Substitutions in a nanobody designed against a Sphingobium acetyltransferase

The starting design was a 126-residue nanobody, modelled with its CDR2 and CDR3 loops resting on a GCN5-related N-acetyl-transferase family protein from Sphingobium. All structures and effects described here were computed, not measured. Residues are numbered sequentially, without an antibody numbering scheme.

Target sequence: MDELQNVRDNEGEGRYELEGEGGTAIATYDRRDGALVFTHTQVPKALEGQGIASRLIAGALADVREKGLKVVPLCGFVAGYLDRHPEDQDLLALDAPG

Starting nanobody: QVQLQESGGGLVQAGGSLRLSCAASGGTSSLKVMAWFRQAPGKAREFAAGILIRYVFSDYEDSVKGRFTISRDNAKNTMYLQMNSLKPEDTAVYYCAANTRLRIGALPHEDYYKYWGKGTQVTVSS

Computed backbone of the complex, before any changes:
Amino acid sequence: MDELQNVRDNEGEGRYELEGEGGTAIATYDRRDGALVFTHTQVPKALEGQGIASRLIAGALADVREKGLKVVPLCGFVAGYLDRHPEDQDLLALDAPG
Amino acid sequence: QVQLQESGGGLVQAGGSLRLSCAASGGTSSLKVMAWFRQAPGKAREFAAGILIRYVFSDYEDSVKGRFTISRDNAKNTMYLQMNSLKPEDTAVYYCAANTRLRIGALPHEDYYKYWGKGTQVTVSS
Repeated sequence: MDELQNVRDNEGEGRYELEGEGGTAIATYDRRDGALVFTHTQVPKALEGQGIASRLIAGALADVREKGLKVVPLCGFVAGYLDRHPEDQDLLALDAPG
Repeated sequence: QVQLQESGGGLVQAGGSLRLSCAASGGTSSLKVMAWFRQAPGKAREFAAGILIRYVFSDYEDSVKGRFTISRDNAKNTMYLQMNSLKPEDTAVYYCAANTRLRIGALPHEDYYKYWGKGTQVTVSS
């Protein structure tokens, strides 16, 4: 998908970024053992209604899968995306064994 | 048919602690989510905390964050709510709730949950 080409992992800031014509949408994460904990997603007001949050999260999850990582969706945008895309729910971090 | 049984309620002084338990039985292999709701006298039932079965995720109502901890014992099919630093406004009937459909964004919503316990009373005196 063309939208996935523009999603960037800014590891230094702990966030995925997608630039649009009115700013940059970001999905902030903390790294934990084998997983990314998504804590905040921010979409500039100028970019609302354009599906940019979904494109950002789609690209972020594709990168997470490529890197062999898992996801903890503390952010409502990431949680909502996973609810709408069950095919990506295999990325949910499994609870630690007993 | 999933059945939920709460226990651990009681009377405690402000600043004290309680641990609630919710034992699940019947058809539990299909459960995806469990949660605690609470209903204070004269108020609507509201979300307190929720947890995904088998995945790393829990969520809390803002007024209980840092004081309440939701957890689960997979071997016993039992969910817990550790309640610390209790306040008189925590006084309520606490209900265990569960569902077999995973909707992470819906955890705070009462109408998402299919199965409910009968509730256990928690009373916090000043």

CDR2 ran alongside a target loop, with backbone hydrogen bonds joining the binder's Arg54 to Asp95 and its Val56 to Ala93. The binder's Tyr55 lay against Leu92 and Leu94, Val56 against Val72, Ala93 and Asp95, and Phe57 against Pro73 and Leu74. In CDR3, Ile104 contacted the target's Ala79 and Leu92, and the backbones of Ile104 and Gly105 hydrogen-bonded to Asp83 on a target helix. Framework residue Arg72 formed a salt bridge with the target's Asp95. Each mutant was made from the best design so far, called the current lead, and all substitutions were in the nanobody.

The Y55N mutant was set against the starting design, and its predicted binding was inferior. Tyr55 had covered the target's Leu92 and Leu94, whereas the mutant could not be placed with confidence. A short, polar asparagine is probably a poor partner for these leucines.

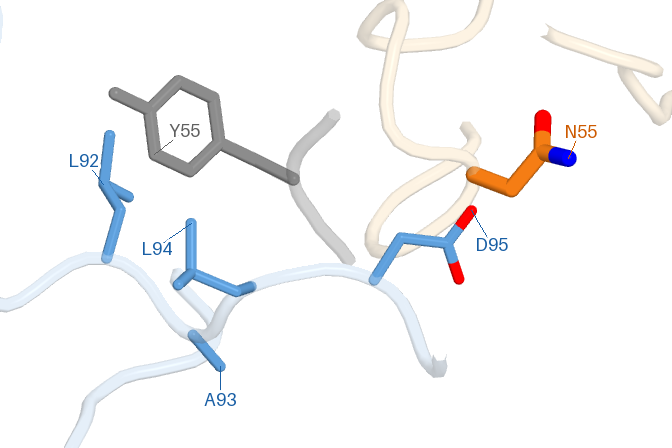
Y55N laid onto the earlier design's pose near target residues Leu92 to Asp95, with the old side chain gray, the new one orange and the target's residues blue. Dashes in these pictures mark polar contacts in a single prediction; the text goes by what most predictions agree on, which may be fewer bonds.

In the model, Y55P with F57Y appeared to leave the binder worse at binding the target. No reliable pose emerged. Proline restricts the CDR2 backbone, while tyrosine adds a hydroxyl to the ring that had met the target's Pro73 and Leu74. Either could have been responsible.

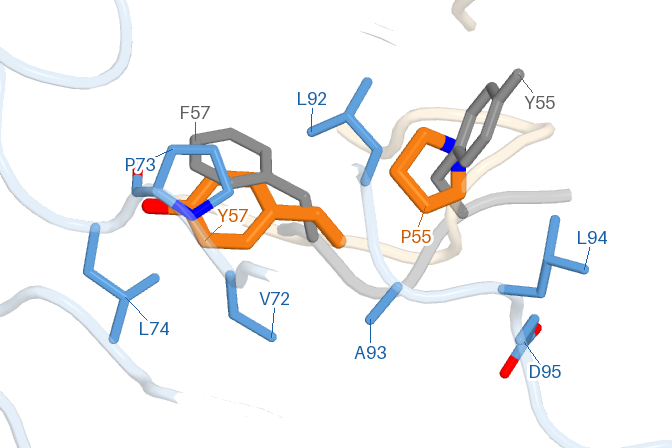
Y55P and F57Y laid onto the earlier design's pose, with target residues Val72 to Leu74 and Leu92 to Asp95.

V33A with Y55I was predicted to strengthen binding. Position 33, in CDR1, had no consistent target contact before or after. Ile55 kept the contact with the target's Leu92 but gave up Leu94, which the binder's Val56 now reached, and Ile104 gained packing against Asp83. A smaller hydrophobic residue may have let the loops settle differently, although the gain could not be assigned to either substitution. This mutant became the current lead.

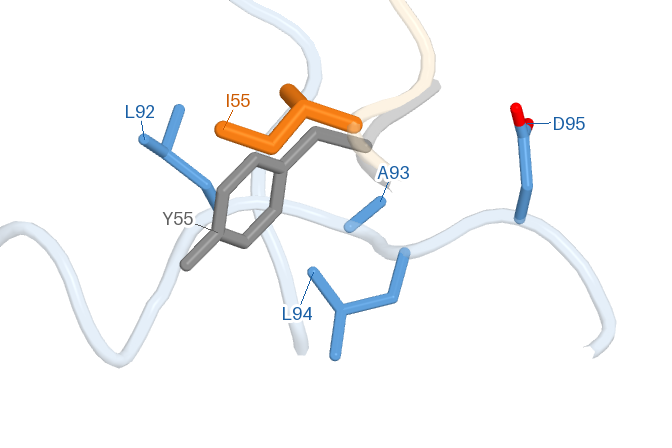
Y55I beside target residues Leu92 to Asp95.

Introducing F57I gave a large decline in predicted binding. The phenyl ring had rested on the target's Pro73 and Leu74, and with isoleucine the pose became uncertain. Hydrophobicity alone therefore seemed insufficient, perhaps because a branched chain cannot reproduce the reach and flat face of the ring.

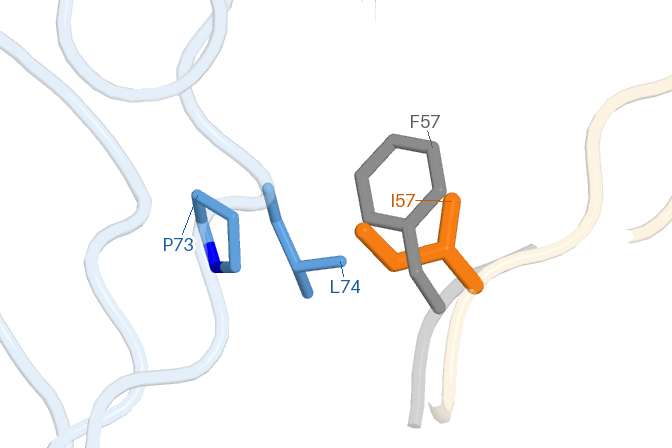
F57I beside target residues Pro73 and Leu74.

When the mutant carrying V56I and S58T was compared with the current lead, its computed binding was superior. Ile56 retained the backbone hydrogen bond to the target's Ala93 and the packing on Ala93, Leu94 and Asp95, but no longer met Val72. Ser58 had grazed the target's Leu74, whereas Thr58 made no lasting contact. Both new residues are beta-branched and suit an extended backbone, but the contacts did not explain the gain. Both were carried forward in the current lead.

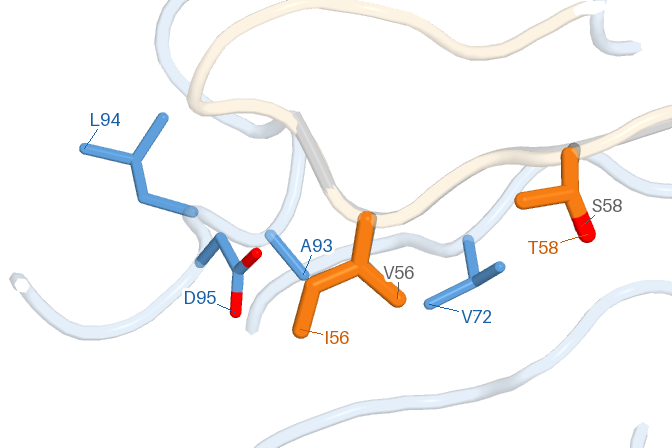
V56I and S58T, with target residues Val72, Ala93, Leu94 and Asp95.

I55N with F57I appeared to make the modelled binder much worse at binding the target. Ile55 had rested on the target's Leu92 and Phe57 on Pro73 and Leu74, and the mutant had no dependable pose. This agreed with the earlier results for asparagine at 55 and isoleucine at 57, each unfavorable alone.

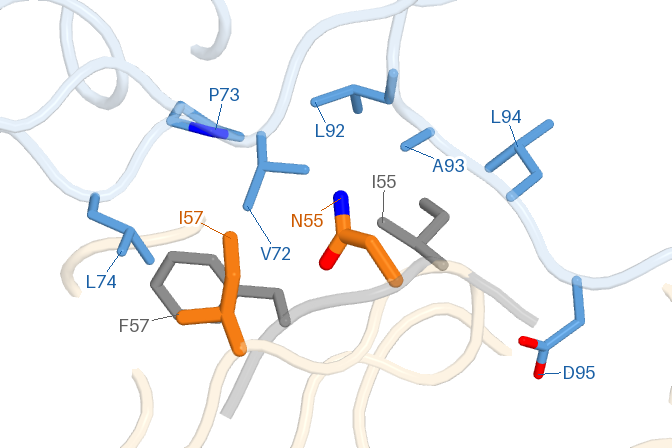
I55N and F57I, with target residues Val72 to Leu74 and Leu92 to Asp95.

F57L with R103N was expected to weaken binding greatly. Leu57 still reached the target's Pro73 but lost Leu74, and a contact that the binder's Ile104 made with Pro73 in the current lead also disappeared. Position 103, in CDR3, only brushed the target's Asp83 as either residue. Reduced coverage by leucine was a plausible cause, though removing a positive charge near Asp83 may also have mattered.

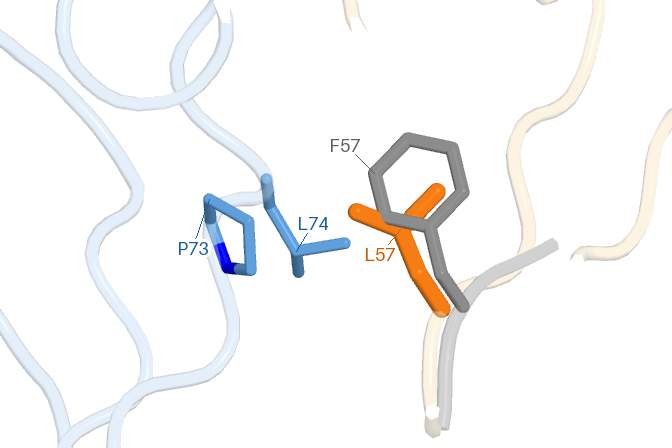
F57L beside target residues Pro73 and Leu74.

Combining I55Y and F57W produced a steep fall in predicted binding. The mutant could not be positioned reliably. Tyrosine at 55 had been accommodated in the starting design, so suspicion fell on tryptophan, which may be too bulky for the site at the target's Pro73 and Leu74. The pairing left this unproven.

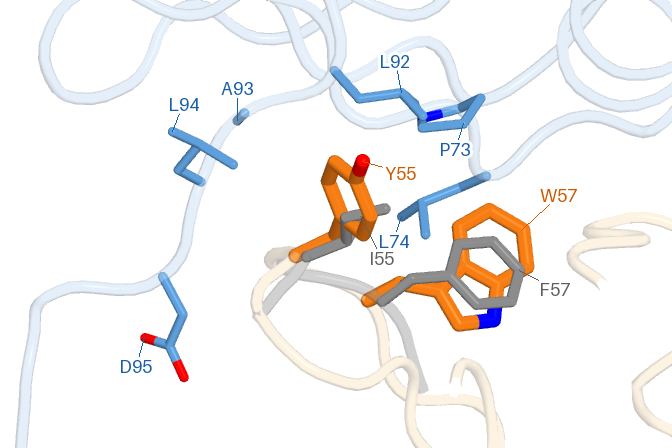
I55Y and F57W, with target residues Pro73, Leu74 and Leu92 to Asp95.

Set against the current lead, the L102G mutant had far inferior predicted binding. Leu102, in CDR3, had made only glancing contact with the target's Asp83, Gln89 and Leu92, yet glycine left no trustworthy pose. Such light contacts hardly explained the loss. The leucine may help shape CDR3, which glycine would make more flexible.

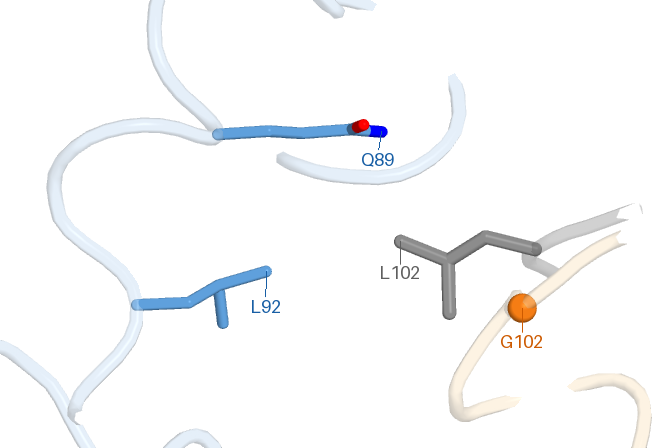
L102G laid onto the earlier design's pose, with target residues Gln89 and Leu92.

In the model, F57R left the binder worse at binding the target. Arg57 replaced the ring's packing with hydrogen bonds to the backbone of the target's Pro73 and Leu74. The binder's Ile104 lost Pro73, while its framework residue Asn74 gained a contact with the target's Gly98. The polar bonds may explain why the decline was smaller than with isoleucine, but they apparently did not make up for the ring.

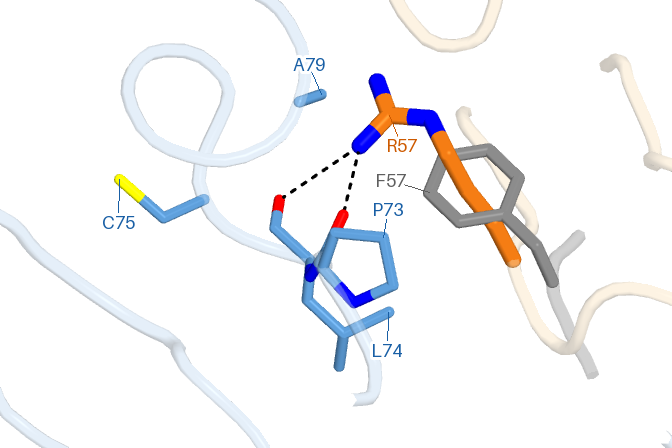
F57R beside target residues Pro73, Leu74, Cys75 and Ala79.

The prediction for I104G was a marked weakening of binding. Ile104 had bridged the target's Pro73, Ala79, Asp83 and Leu92, and without its side chain no pose was well supported. Glycine can in principle make the same backbone hydrogen bond to Asp83, so lost packing and added flexibility were the likelier causes.

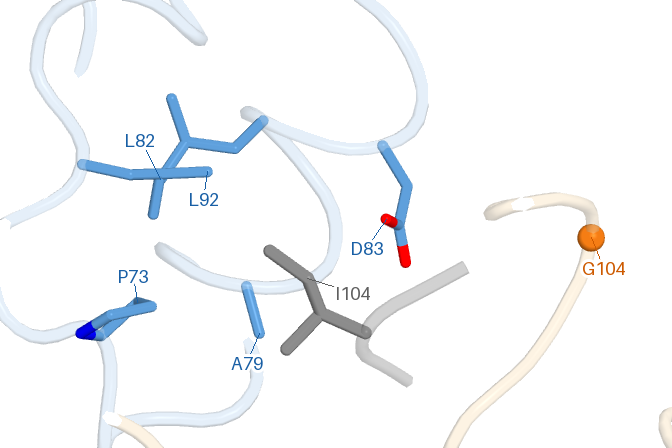
I104G laid onto the earlier design's pose, with target residues Pro73, Ala79, Leu82, Asp83 and Leu92.

Introducing F57W with L102I brought a large decline in computed binding. The placement was again uncertain. Tryptophan enlarged the ring facing the target's Pro73 and Leu74, and isoleucine moved a branch closer to the CDR3 backbone. Both tryptophan mutants had thus fared poorly, although neither tested that residue alone.

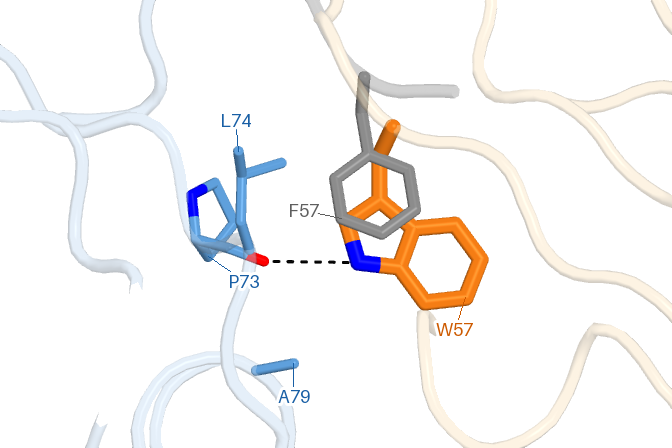
F57W beside target residues Pro73, Leu74 and Ala79.

The mutant carrying I55Y and P108R was compared with the current lead, and its predicted binding was about the same. Tyr55 kept the target's Leu92 and regained Leu94, while position 108, in CDR3, had no persistent contact as proline or arginine. Unless the two effects cancelled, position 55 accepted tyrosine about as well as isoleucine. The current lead was retained.

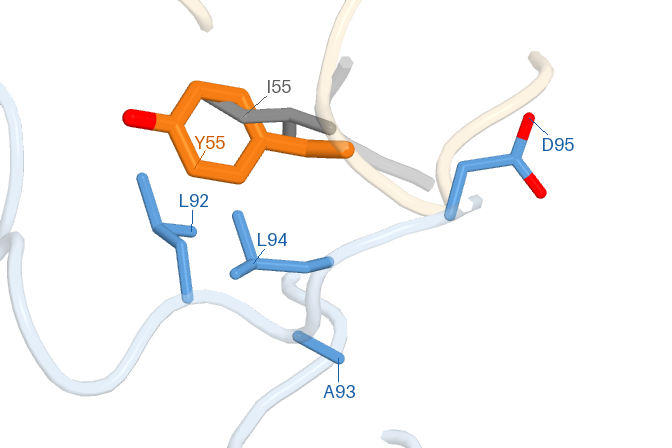
I55Y beside target residues Leu92 to Asp95.

I55H appeared, in the model, to make the binder worse at binding the target. His55 touched the target's Ala93 and Leu94 as well as the Leu92 that isoleucine had met. Broader contact was therefore no guarantee of benefit, probably because the polar imidazole matched the leucines poorly.

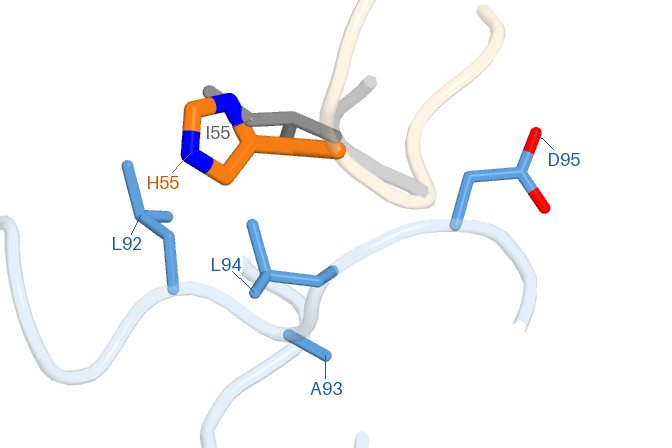
I55H beside target residues Leu92 to Asp95.

I55L with R103Y was predicted to weaken binding severely. Ile55 had contacted the target's Leu92 and Arg103 had lightly touched Asp83, but the mutant gave no credible pose. Leucine preserves hydrophobicity while changing shape, and tyrosine removes a charge near an acidic residue. Their effects could not be separated.

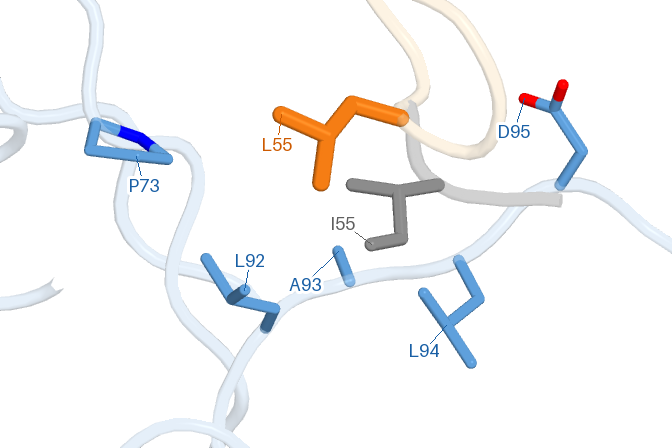
I55L, with target residues Pro73 and Leu92 to Asp95.

Introducing G105L gave an improvement in predicted binding. Gly105 had offered only a backbone hydrogen bond to the target's Asp83. Leu105 kept that bond and also lay against Ala79 and Gly80, small residues that probably leave room on the helix for a hydrophobic side chain. The binder's Leu102 now packed against Gln89, while Ile104 lost Pro73. This mutant became the current lead.

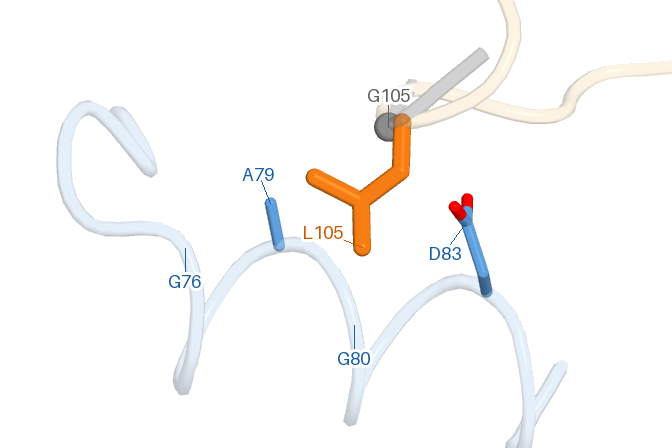
G105L beside target residues Gly76, Ala79, Gly80 and Asp83.

The best design overall carried V33A, Y55I, V56I, S58T and G105L. Its predicted binding was far better than that of the starting design, and its interface was modelled with confidence.

Final nanobody: QVQLQESGGGLVQAGGSLRLSCAASGGTSSLKAMAWFRQAPGKAREFAAGILIRIIFTDYEDSVKGRFTISRDNAKNTMYLQMNSLKPEDTAVYYCAANTRLRILALPHEDYYKYWGKGTQVTVSS

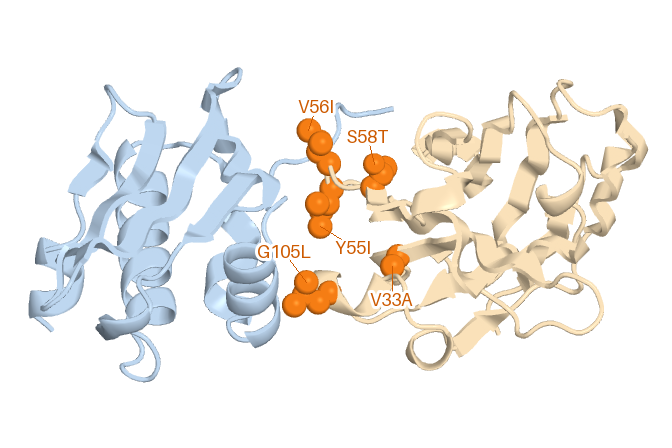
The final complex, with the target pale blue, the binder pale orange and the side chains that differ from the start as orange spheres.

The predictions favored hydrophobic side chains on a scaffold of backbone hydrogen bonds, running from binder positions 54 and 56 to the target's Asp95 and Ala93, and from 104 and 105 to Asp83. In CDR2, they favored isoleucine or tyrosine at 55 against Leu92, isoleucine at 56 along the target loop (tested only with Thr58), and phenylalanine at 57 over Pro73 and Leu74. In CDR3, they favored leucine at 102 beside Gln89, isoleucine at 104 between the helix and Leu92, and leucine at 105 over Ala79 and Gly80.

They disfavored asparagine or histidine at 55 and glycine at 102 or 104. Every mutant that replaced Phe57 fared worse, although only isoleucine and arginine were tested alone there. Replacing Arg103 also accompanied large predicted losses, but always with a second substitution, so the case for keeping it was less certain.